Substitutions in an antibody Fv against an Acidobacteriota head-tail adaptor protein

The starting design was an antibody Fv that sat on a head-tail adaptor protein from Acidobacteriota, possibly a single domain of it, mainly through CDR-H2 and CDR-L3. All structures and outcomes here were computed, and none was tested by experiment.

Target: MSEAKRKEREAEAEETRTIAGRRFRRQGGGAWVDTAYQPAQATVNVRRGSEQFRALVADTPELRSIANAFSGEVIVVWQGRAYRIR

Starting design: VH: QVQLQQSGAEVMKPGASVKISCKGTGYTFTDHYMEWVKQRPGHGLERIGEIDAQYGIINYNEKFRGKATFTADKSSKTAYMQLSSLTSEDSAVYYCARPDSDHWAMAYWGQGTSVTVSS VL: DVLMTQTPLSLPVSLGDQASISCRSSQSLVDDDGDSYLEWYLQKPGQSPKLLIYKASNRASGVPDRFSGSGSGTDFTLKISRVEAEDLGVYYCFQDMDDPYTFGGGTKLEIK

The predicted pose of the binder on its target:
Amino acid sequence: MSEAKRKEREAEAEETRTIAGRRFRRQGGGAWVDTAYQPAQATVNVRRGSEQFRALVADTPELRSIANAFSGEVIVVWQGRAYRIR
Amino acid sequence: QVQLQQSGAEVMKPGASVKISCKGTGYTFTDHYMEWVKQRPGHGLERIGEIDAQYGIINYNEKFRGKATFTADKSSKTAYMQLSSLTSEDSAVYYCARPDSDHWAMAYWGQGTSVTVSS
Amino acid sequence: DVLMTQTPLSLPVSLGDQASISCRSSQSLVDDDGDSYLEWYLQKPGQSPKLLIYKASNRASGVPDRFSGSGSGTDFTLKISRVEAEDLGVYYCFQDMDDPYTFGGGTKLEIK
């Protein structure tokens, strides 16, 4: 089986994306979760269009790119912290 | 049809731990967060945090970090909140709540679980 | 933390009166798209809270049209056009714009 066909089957079975060097997996509830996220790791909720969001992404183009790449909830692990961007 | 059934009232001694359950029926349990809310007489409502039953994604209000611990059991469709090192300030009614699928506000609520910590 | 201030603390009414409850936030609750992340809940005596309004002005399923929400930014109002006995209880506003998400202190709607 070719590498391209294997990757296609993995995408069909489990949808994934790579943005700004981080890999994300789609969950059954529609959220995208950084593959580095550890179960039960506490998240900080950050809503797009809020002052908290603007402060978070002000000096972090990677997080801005990740938030812009997804229209819904995304869980990203950044510098040891888990953010739930919603 | 969505129903959140909570465990019964608890009377506890200071320093003990208590675990409150919330069973969700009438929907796909793993598709939704479960939220937890505290109601202490004279102090209104406080949101404690939330857990996703499928992947264990958790948020805590920092005020309750170390006090509350969330877990969920997919097979029994039950979310749990454990309260540790109980004091009289933990005497309250605790609610579980589930967001609506479309607008995410807390549309479905359990009946509440009373915890009384005798001093 | 976003402070949610409700006024009045207690609102005595007669059945059939119009009632108005205010909620003020210490920070803006409106996002770049113009949505305000402000909700209203009613807790009737001996019952769990029930959702009335989401995104400042949208009635939840099954909520009578005598309930209306308005406001944006930091100032929000819940109005009841004609109070009925089933409307009595404590009303809470709630913000889910900024973590930690917070409730107002409550407004008790009670009979004069």

Numbering is sequential along each chain. H: and L: mark the binder's heavy and light chains, and residues without a prefix are the target's. CDR-H2 lay along the loop from Tyr37 to Thr43, H:Tyr33 and H:Glu50 met Arg84, and the light chain covered much of the stretch from Asn45 to Arg54.

The first design combined H:D52Q, at a CDR-H2 position without steady target contact, and L:M97L, where the CDR-L3 methionine rested on Ser50. It came out ahead in the prediction and became the parent. H:Gln52 stayed free, while L:Leu97 touched both Ser50 and Arg47. Leucine may suit the nonpolar stem of that arginine, though neither substitution was tried alone.

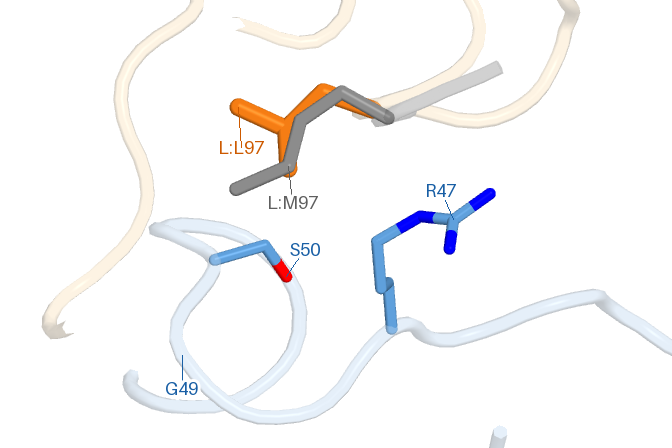
L:M97L near Arg47, Gly49 and Ser50, with the old side chain gray, the new one orange and target residues blue. Here and below, any dashes link polar atoms that lie close in one sampled model; the text follows the consensus of the predictions, so the two can differ.

H:P99Q replaced a CDR-H3 proline that had no lasting contact with the target. It was predicted to be harmless but was not kept. The glutamine only grazed Arg86, probably too lightly to matter.

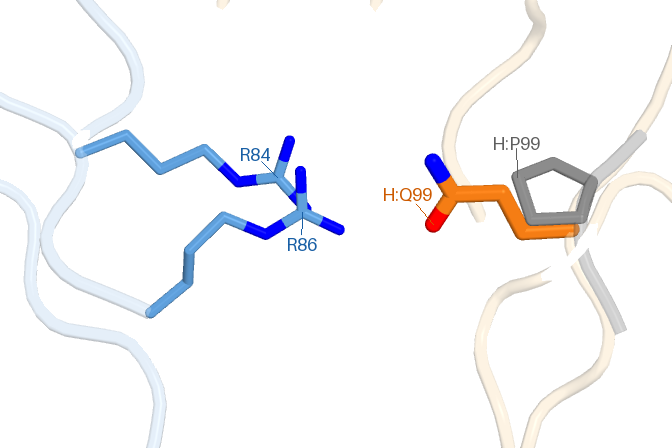
H:P99Q near Arg84 and Arg86.

Next came L:Y37Q with L:D99L. The CDR-L1 tyrosine lay against Arg47, and the CDR-L3 aspartate touched Asn45, hydrogen-bonded to its backbone and used its own backbone to bond to Gln52. The design was far less likely to bind, by the model, and could not be placed reliably. Losing either the aromatic ring or the polar anchor could have been responsible.

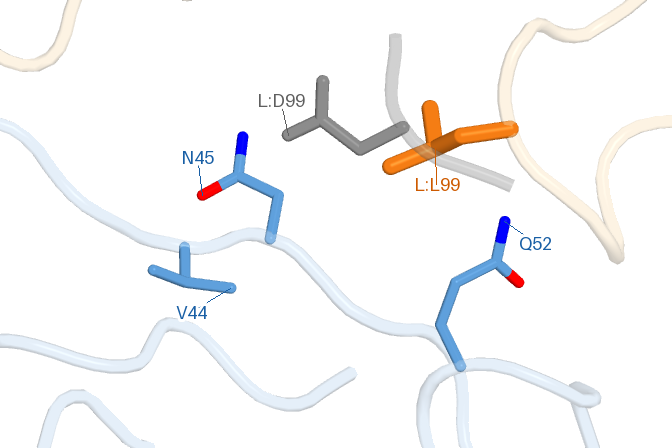
L:D99L near Val44, Asn45 and Gln52.

H:I58G removed a CDR-H2 side chain that leaned on Ala40, at a position whose backbone bonded to Thr43. This was predicted to destabilize the complex greatly. The Thr43 bonds survived, but the Ala40 contact went, as did the backbone bond from H:Gly56 to Tyr37. The isoleucine may have braced the loop, which flexible glycine would do poorly.

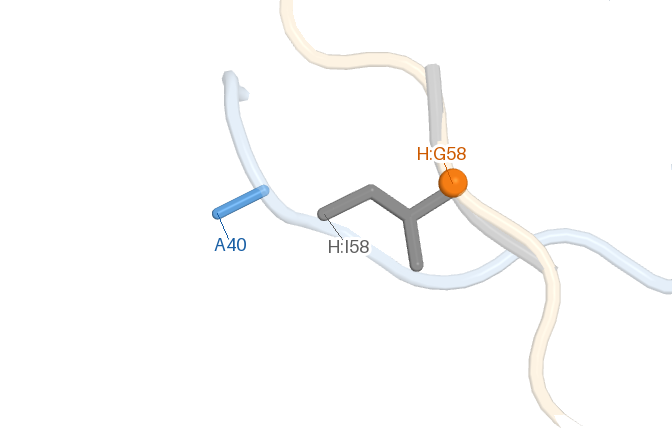
H:I58G near Ala40.

H:Y33S shortened the CDR-H1 tyrosine that lay against Glu73 and Arg84 and hydrogen-bonded to both. The design fell far behind in the prediction. Serine kept only a bond to Arg84, and new contacts from H:Glu50 to Arg86 and H:Ile57 to Arg84 did not compensate. A hydroxyl without the ring's reach and surface seemed insufficient.

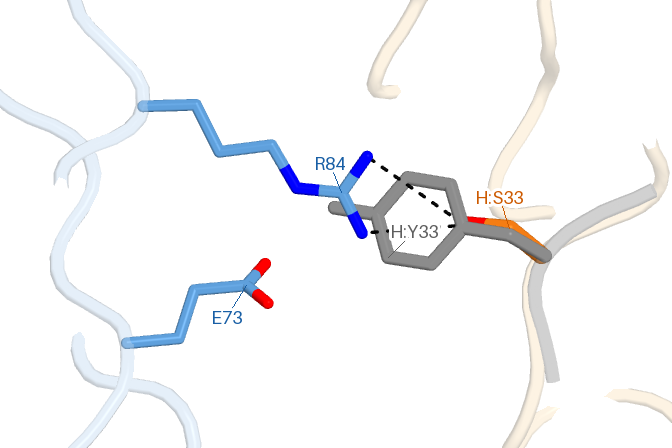
H:Y33S near Glu73 and Arg84.

L:Y37W and L:D98E changed the ring on Arg47 and a CDR-L3 aspartate touching Gln52. Predicted to be helpful together, both entered the parent. Tryptophan stayed on Arg47, and H:Asn59 gained a bond to Asn45. The longer glutamate touched Ser50, Glu51 and Gln52 and bonded to the backbone of the latter two. Acids often cap the start of a helix this way, which may have outweighed the like charge of Glu51, although the larger ring could also have contributed.

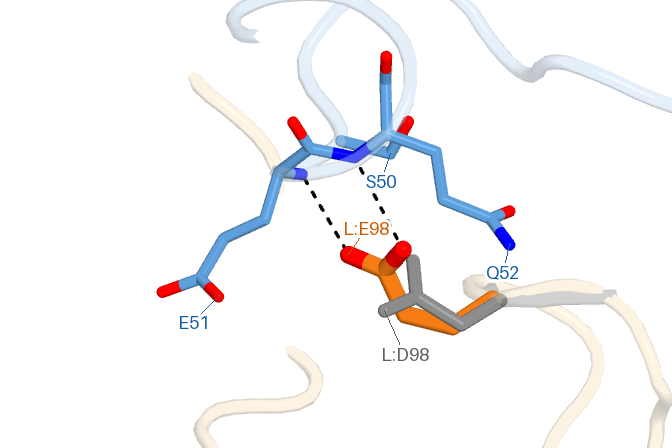
L:D98E near Ser50, Glu51 and Gln52.

H:Y33N and L:E98G replaced the tyrosine on Glu73 and Arg84 and the glutamate on that helix. The model made binding much less likely. The Fv took a different pose, with H:Asn33 bonding to Gln52 and the Asn45 backbone and L:Gly98 making no steady contact. Giving up two separate footholds probably let it move.

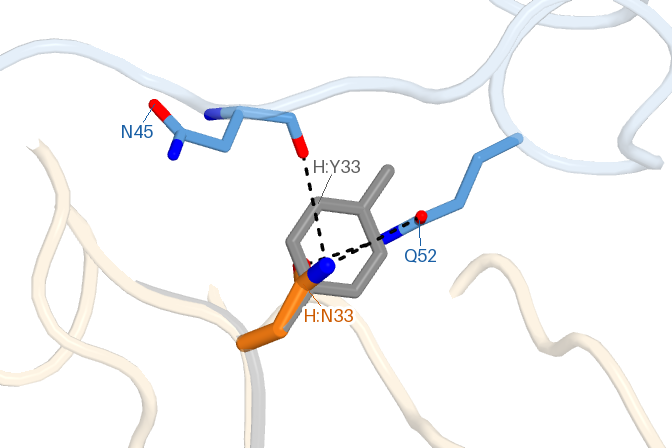
H:Y33N near Asn45 and Gln52, with the old binder laid onto the new pose.

H:Y33F took the hydroxyl from the same tyrosine, while L:D32E lengthened a CDR-L1 aspartate that touched Gly49 and formed a salt bridge with Arg54. The pair was predicted to be very harmful. Phenylalanine stayed on Arg84 but lost Glu73 and both hydrogen bonds. The glutamate lay against Arg48 and Gly49 without the salt bridge, and a few other contacts lapsed. Both conservative changes thus removed polar interactions, and either could have mattered.

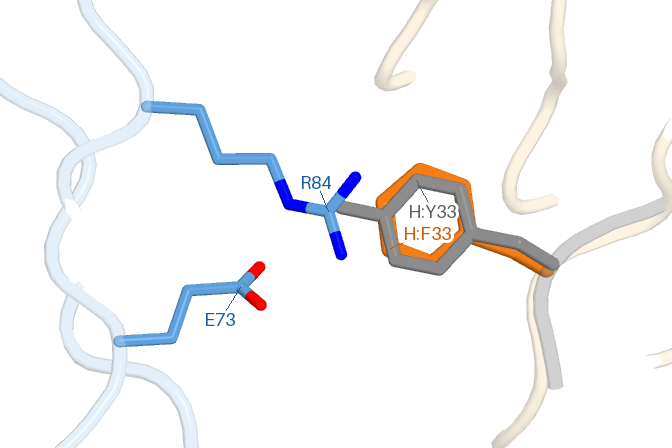
H:Y33F near Glu73 and Arg84.

H:Y33Q was paired with L:D99E, altering the contacts with Glu73 and Arg84 on one side and Asn45 and Gln52 on the other. This design came out far behind in the prediction. In a different pose, H:Gln33 met Asn45, while L:Glu99 touched Ser50 and bonded to the Glu51 backbone, close to that residue's negative charge. Keeping both side chains polar apparently could not preserve the original fit.

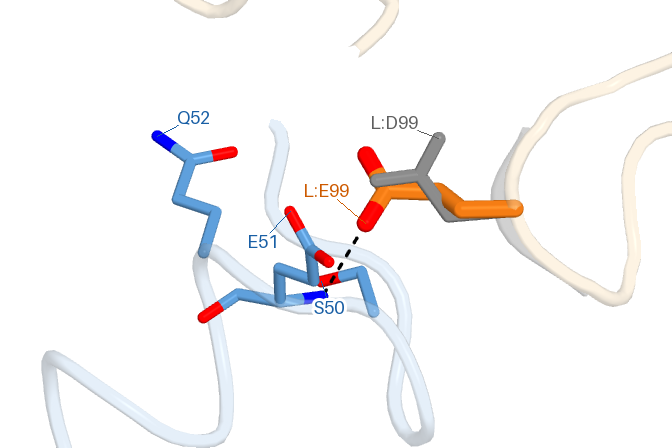
L:D99E near Ser50, Glu51 and Gln52, with the old binder laid onto the new pose.

L:W37L and L:Y101A removed the ring on Arg47 and a CDR-L3 tyrosine that touched Asn45 and bonded to Arg86. The prediction was about level, and the parent stayed. Leucine still covered Arg47, suggesting that nonpolar bulk could serve there, while alanine made no steady contact. Among other shifts, L:Asp32 traded its Arg54 salt bridge for contacts with Arg48 and the Gly49 backbone, so that bridge did not appear essential.

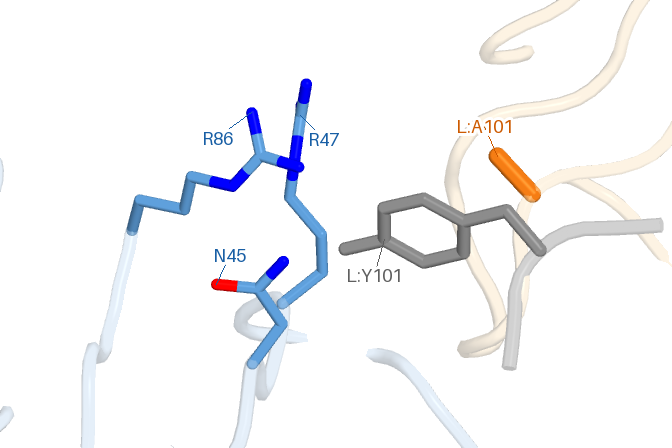
L:Y101A near Asn45, Arg47 and Arg86.

H:I58E put an acid in place of the isoleucine on Ala40. A large destabilization of the complex was predicted. Glutamate kept the Ala40 contact and the Thr43 bonds, but H:Gly56 again lost Tyr37. A charged chain without branching near the backbone may have supported this loop poorly.

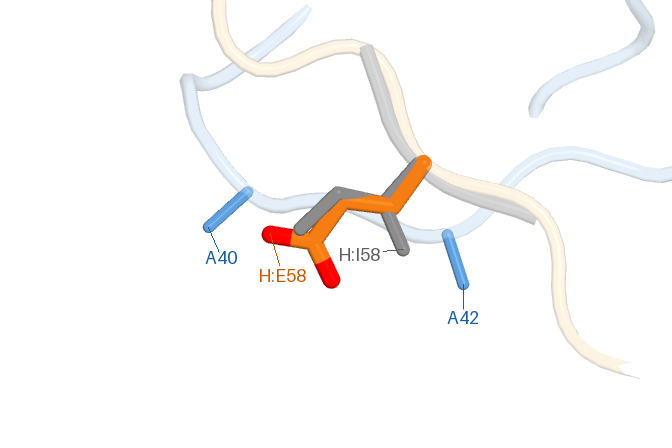
H:I58E near Ala40 and Ala42.

H:I57L changed the CDR-H2 residue resting on Tyr37 and Ile75, and L:Y101W enlarged the ring beside Asn45 and Arg86. Together they were predicted to do considerable harm. Leucine kept both partners, tryptophan touched Asn45 and Arg86 without the hydrogen bond, and H:Glu50 gained a salt bridge to Arg86. These contacts did not explain so large a drop.

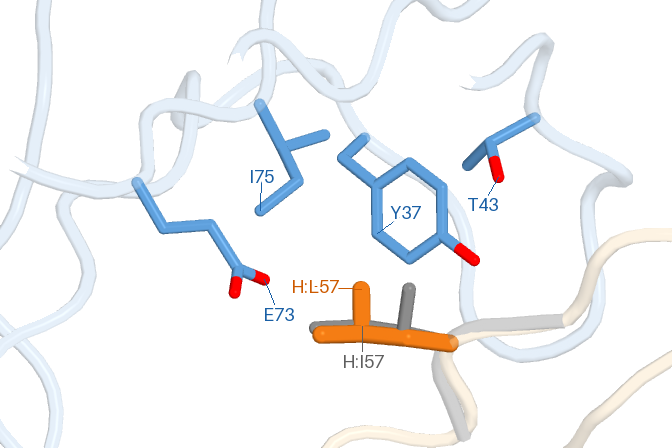
H:I57L near Tyr37, Thr43, Glu73 and Ile75.

H:Y33Q returned with H:I58L, replacing the tyrosine on Glu73 and Arg84 and the isoleucine beside Ala40 and Thr43. Binding was far less likely, by the model. The pose shifted and neither new residue held the target, while H:Glu50 lost Asn45 and H:Ile57 lost Tyr37. The heavy chain seemed to slip, though leucine's share in that could not be separated.

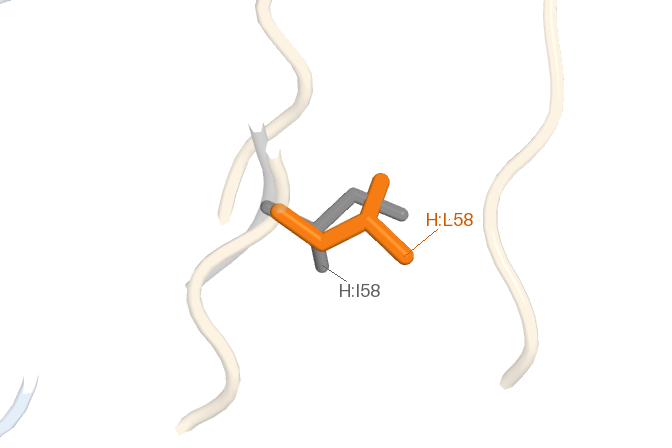
H:I58L, with the old binder laid onto the new pose and no target residue close enough to draw.

L:Y101A was then tried alone, removing the tyrosine's contacts with Asn45 and Arg86. It proved neutral in the prediction and was not adopted. Alanine had no steady partner and L:Asp99 lost its bond to the Asn45 backbone, but L:Asp96 gained a salt bridge to Arg86, perhaps offsetting those losses.

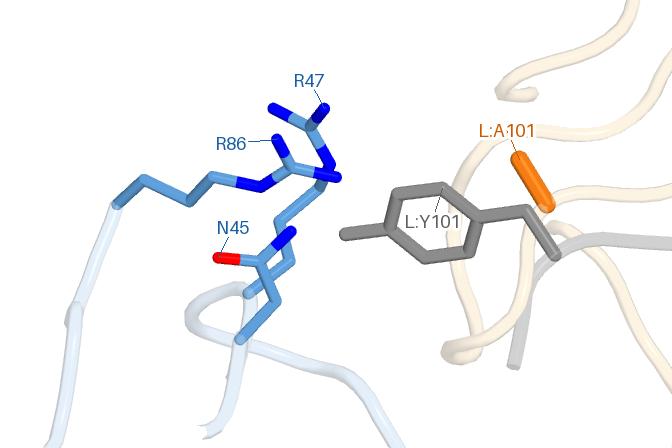
L:Y101A near Asn45, Arg47 and Arg86.

H:I58V trimmed one carbon from the isoleucine on Ala40. It was predicted to stabilize the complex and joined the parent. Valine kept the Ala40 contact and Thr43 bonds, and H:Asn59 lay less closely against Asn45, so no new contact explained the gain. Like isoleucine, valine is nonpolar and branches at its beta carbon, which favors an extended backbone, and its smaller size may have fitted better.

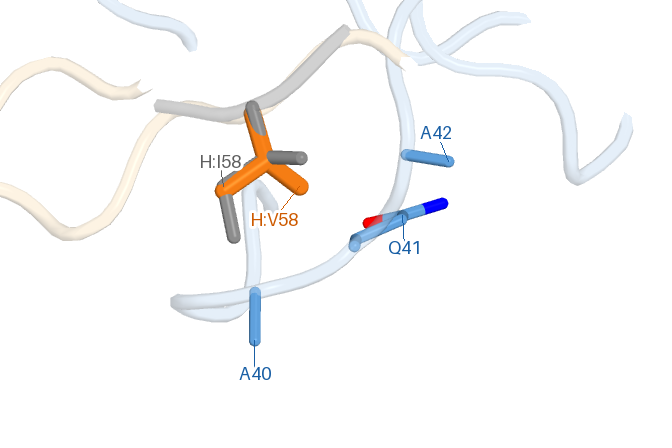
H:I58V near Ala40, Gln41 and Ala42.

H:G56E added a side chain where the CDR-H2 backbone bonded to Tyr37 and Ala40, and H:H103N changed a CDR-H3 residue with no steady contact. The predicted effect was negligible, leaving the parent in place. Glutamate kept both bonds and touched Pro39, while asparagine remained free. Glycine therefore seemed replaceable as long as those bonds survived.

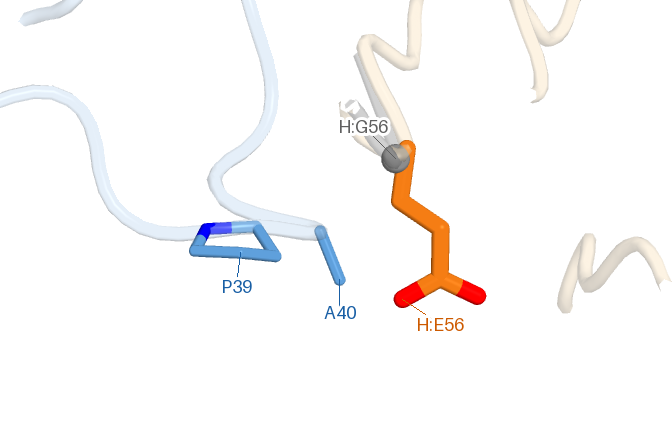
H:G56E near Pro39 and Ala40.

H:G56N and H:V58Y changed that same glycine and the valine on Ala40. The design came out behind in the prediction. Tyrosine kept the Thr43 bonds, spread over Ala40, Gln41 and Ala42, and bonded to the Ala40 backbone. However, H:Asn56 only brushed Tyr37 and Pro39, without the glycine's bonds, and L:Asp99 lost its bond to the Asn45 backbone. Either substitution may have displaced the loop.

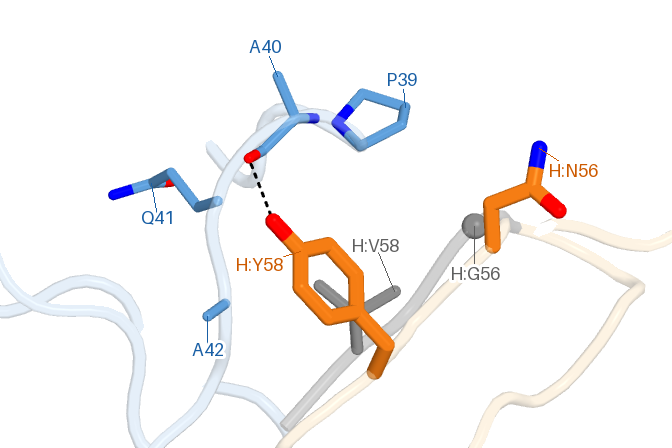
H:V58Y and H:G56N near Pro39, Ala40, Gln41 and Ala42.

The best design overall carried H:D52Q, H:I58V, L:Y37W, L:M97L and L:D98E. It came out far ahead of the start in the prediction, with a confidently modelled interface.

Best design: VH: QVQLQQSGAEVMKPGASVKISCKGTGYTFTDHYMEWVKQRPGHGLERIGEIQAQYGIVNYNEKFRGKATFTADKSSKTAYMQLSSLTSEDSAVYYCARPDSDHWAMAYWGQGTSVTVSS VL: DVLMTQTPLSLPVSLGDQASISCRSSQSLVDDDGDSWLEWYLQKPGQSPKLLIYKASNRASGVPDRFSGSGSGTDFTLKISRVEAEDLGVYYCFQDLEDPYTFGGGTKLEIK

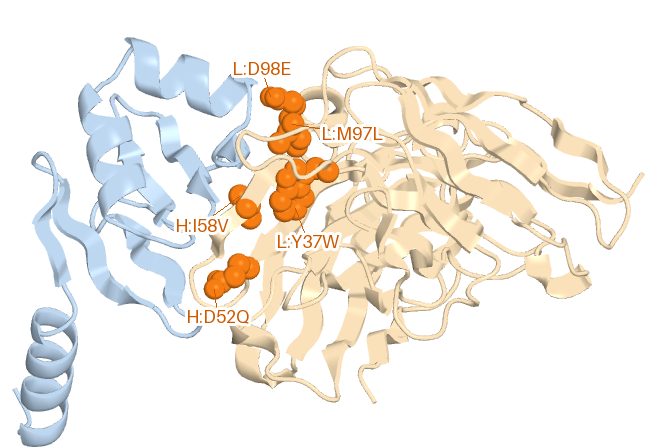
The whole final complex, with the target pale blue, the binder pale orange and side chains that differ from the start as orange spheres.

For this target, the predictions favored a tyrosine at H:33, offering both ring and hydroxyl to Glu73 and Arg84, with H:Glu50 alongside. Every design replacing that tyrosine fell far behind, although only serine was tried alone. They also favored CDR-H2 backbone bonds to Tyr37, Ala40 and Thr43, with isoleucine retained at H:57 and a small, nonpolar, beta-branched residue at H:58, preferably valine. Glycine and glutamate at H:58 were predicted to be very harmful, and designs with leucine or tyrosine there also lost ground.

On the light chain, the predictions favored nonpolar bulk at L:37 and L:97 against Arg47, which L:Asp96 also paired with, glutamate at L:98 reaching the helix backbone, and aspartate at L:99 beside Asn45. Most of that evidence came from paired substitutions. L:101 tolerated alanine, and the CDR-H3 changes made little difference. Overall, the model favored preserving the pose and its backbone bonds, and extra contacts gained at their expense did not pay.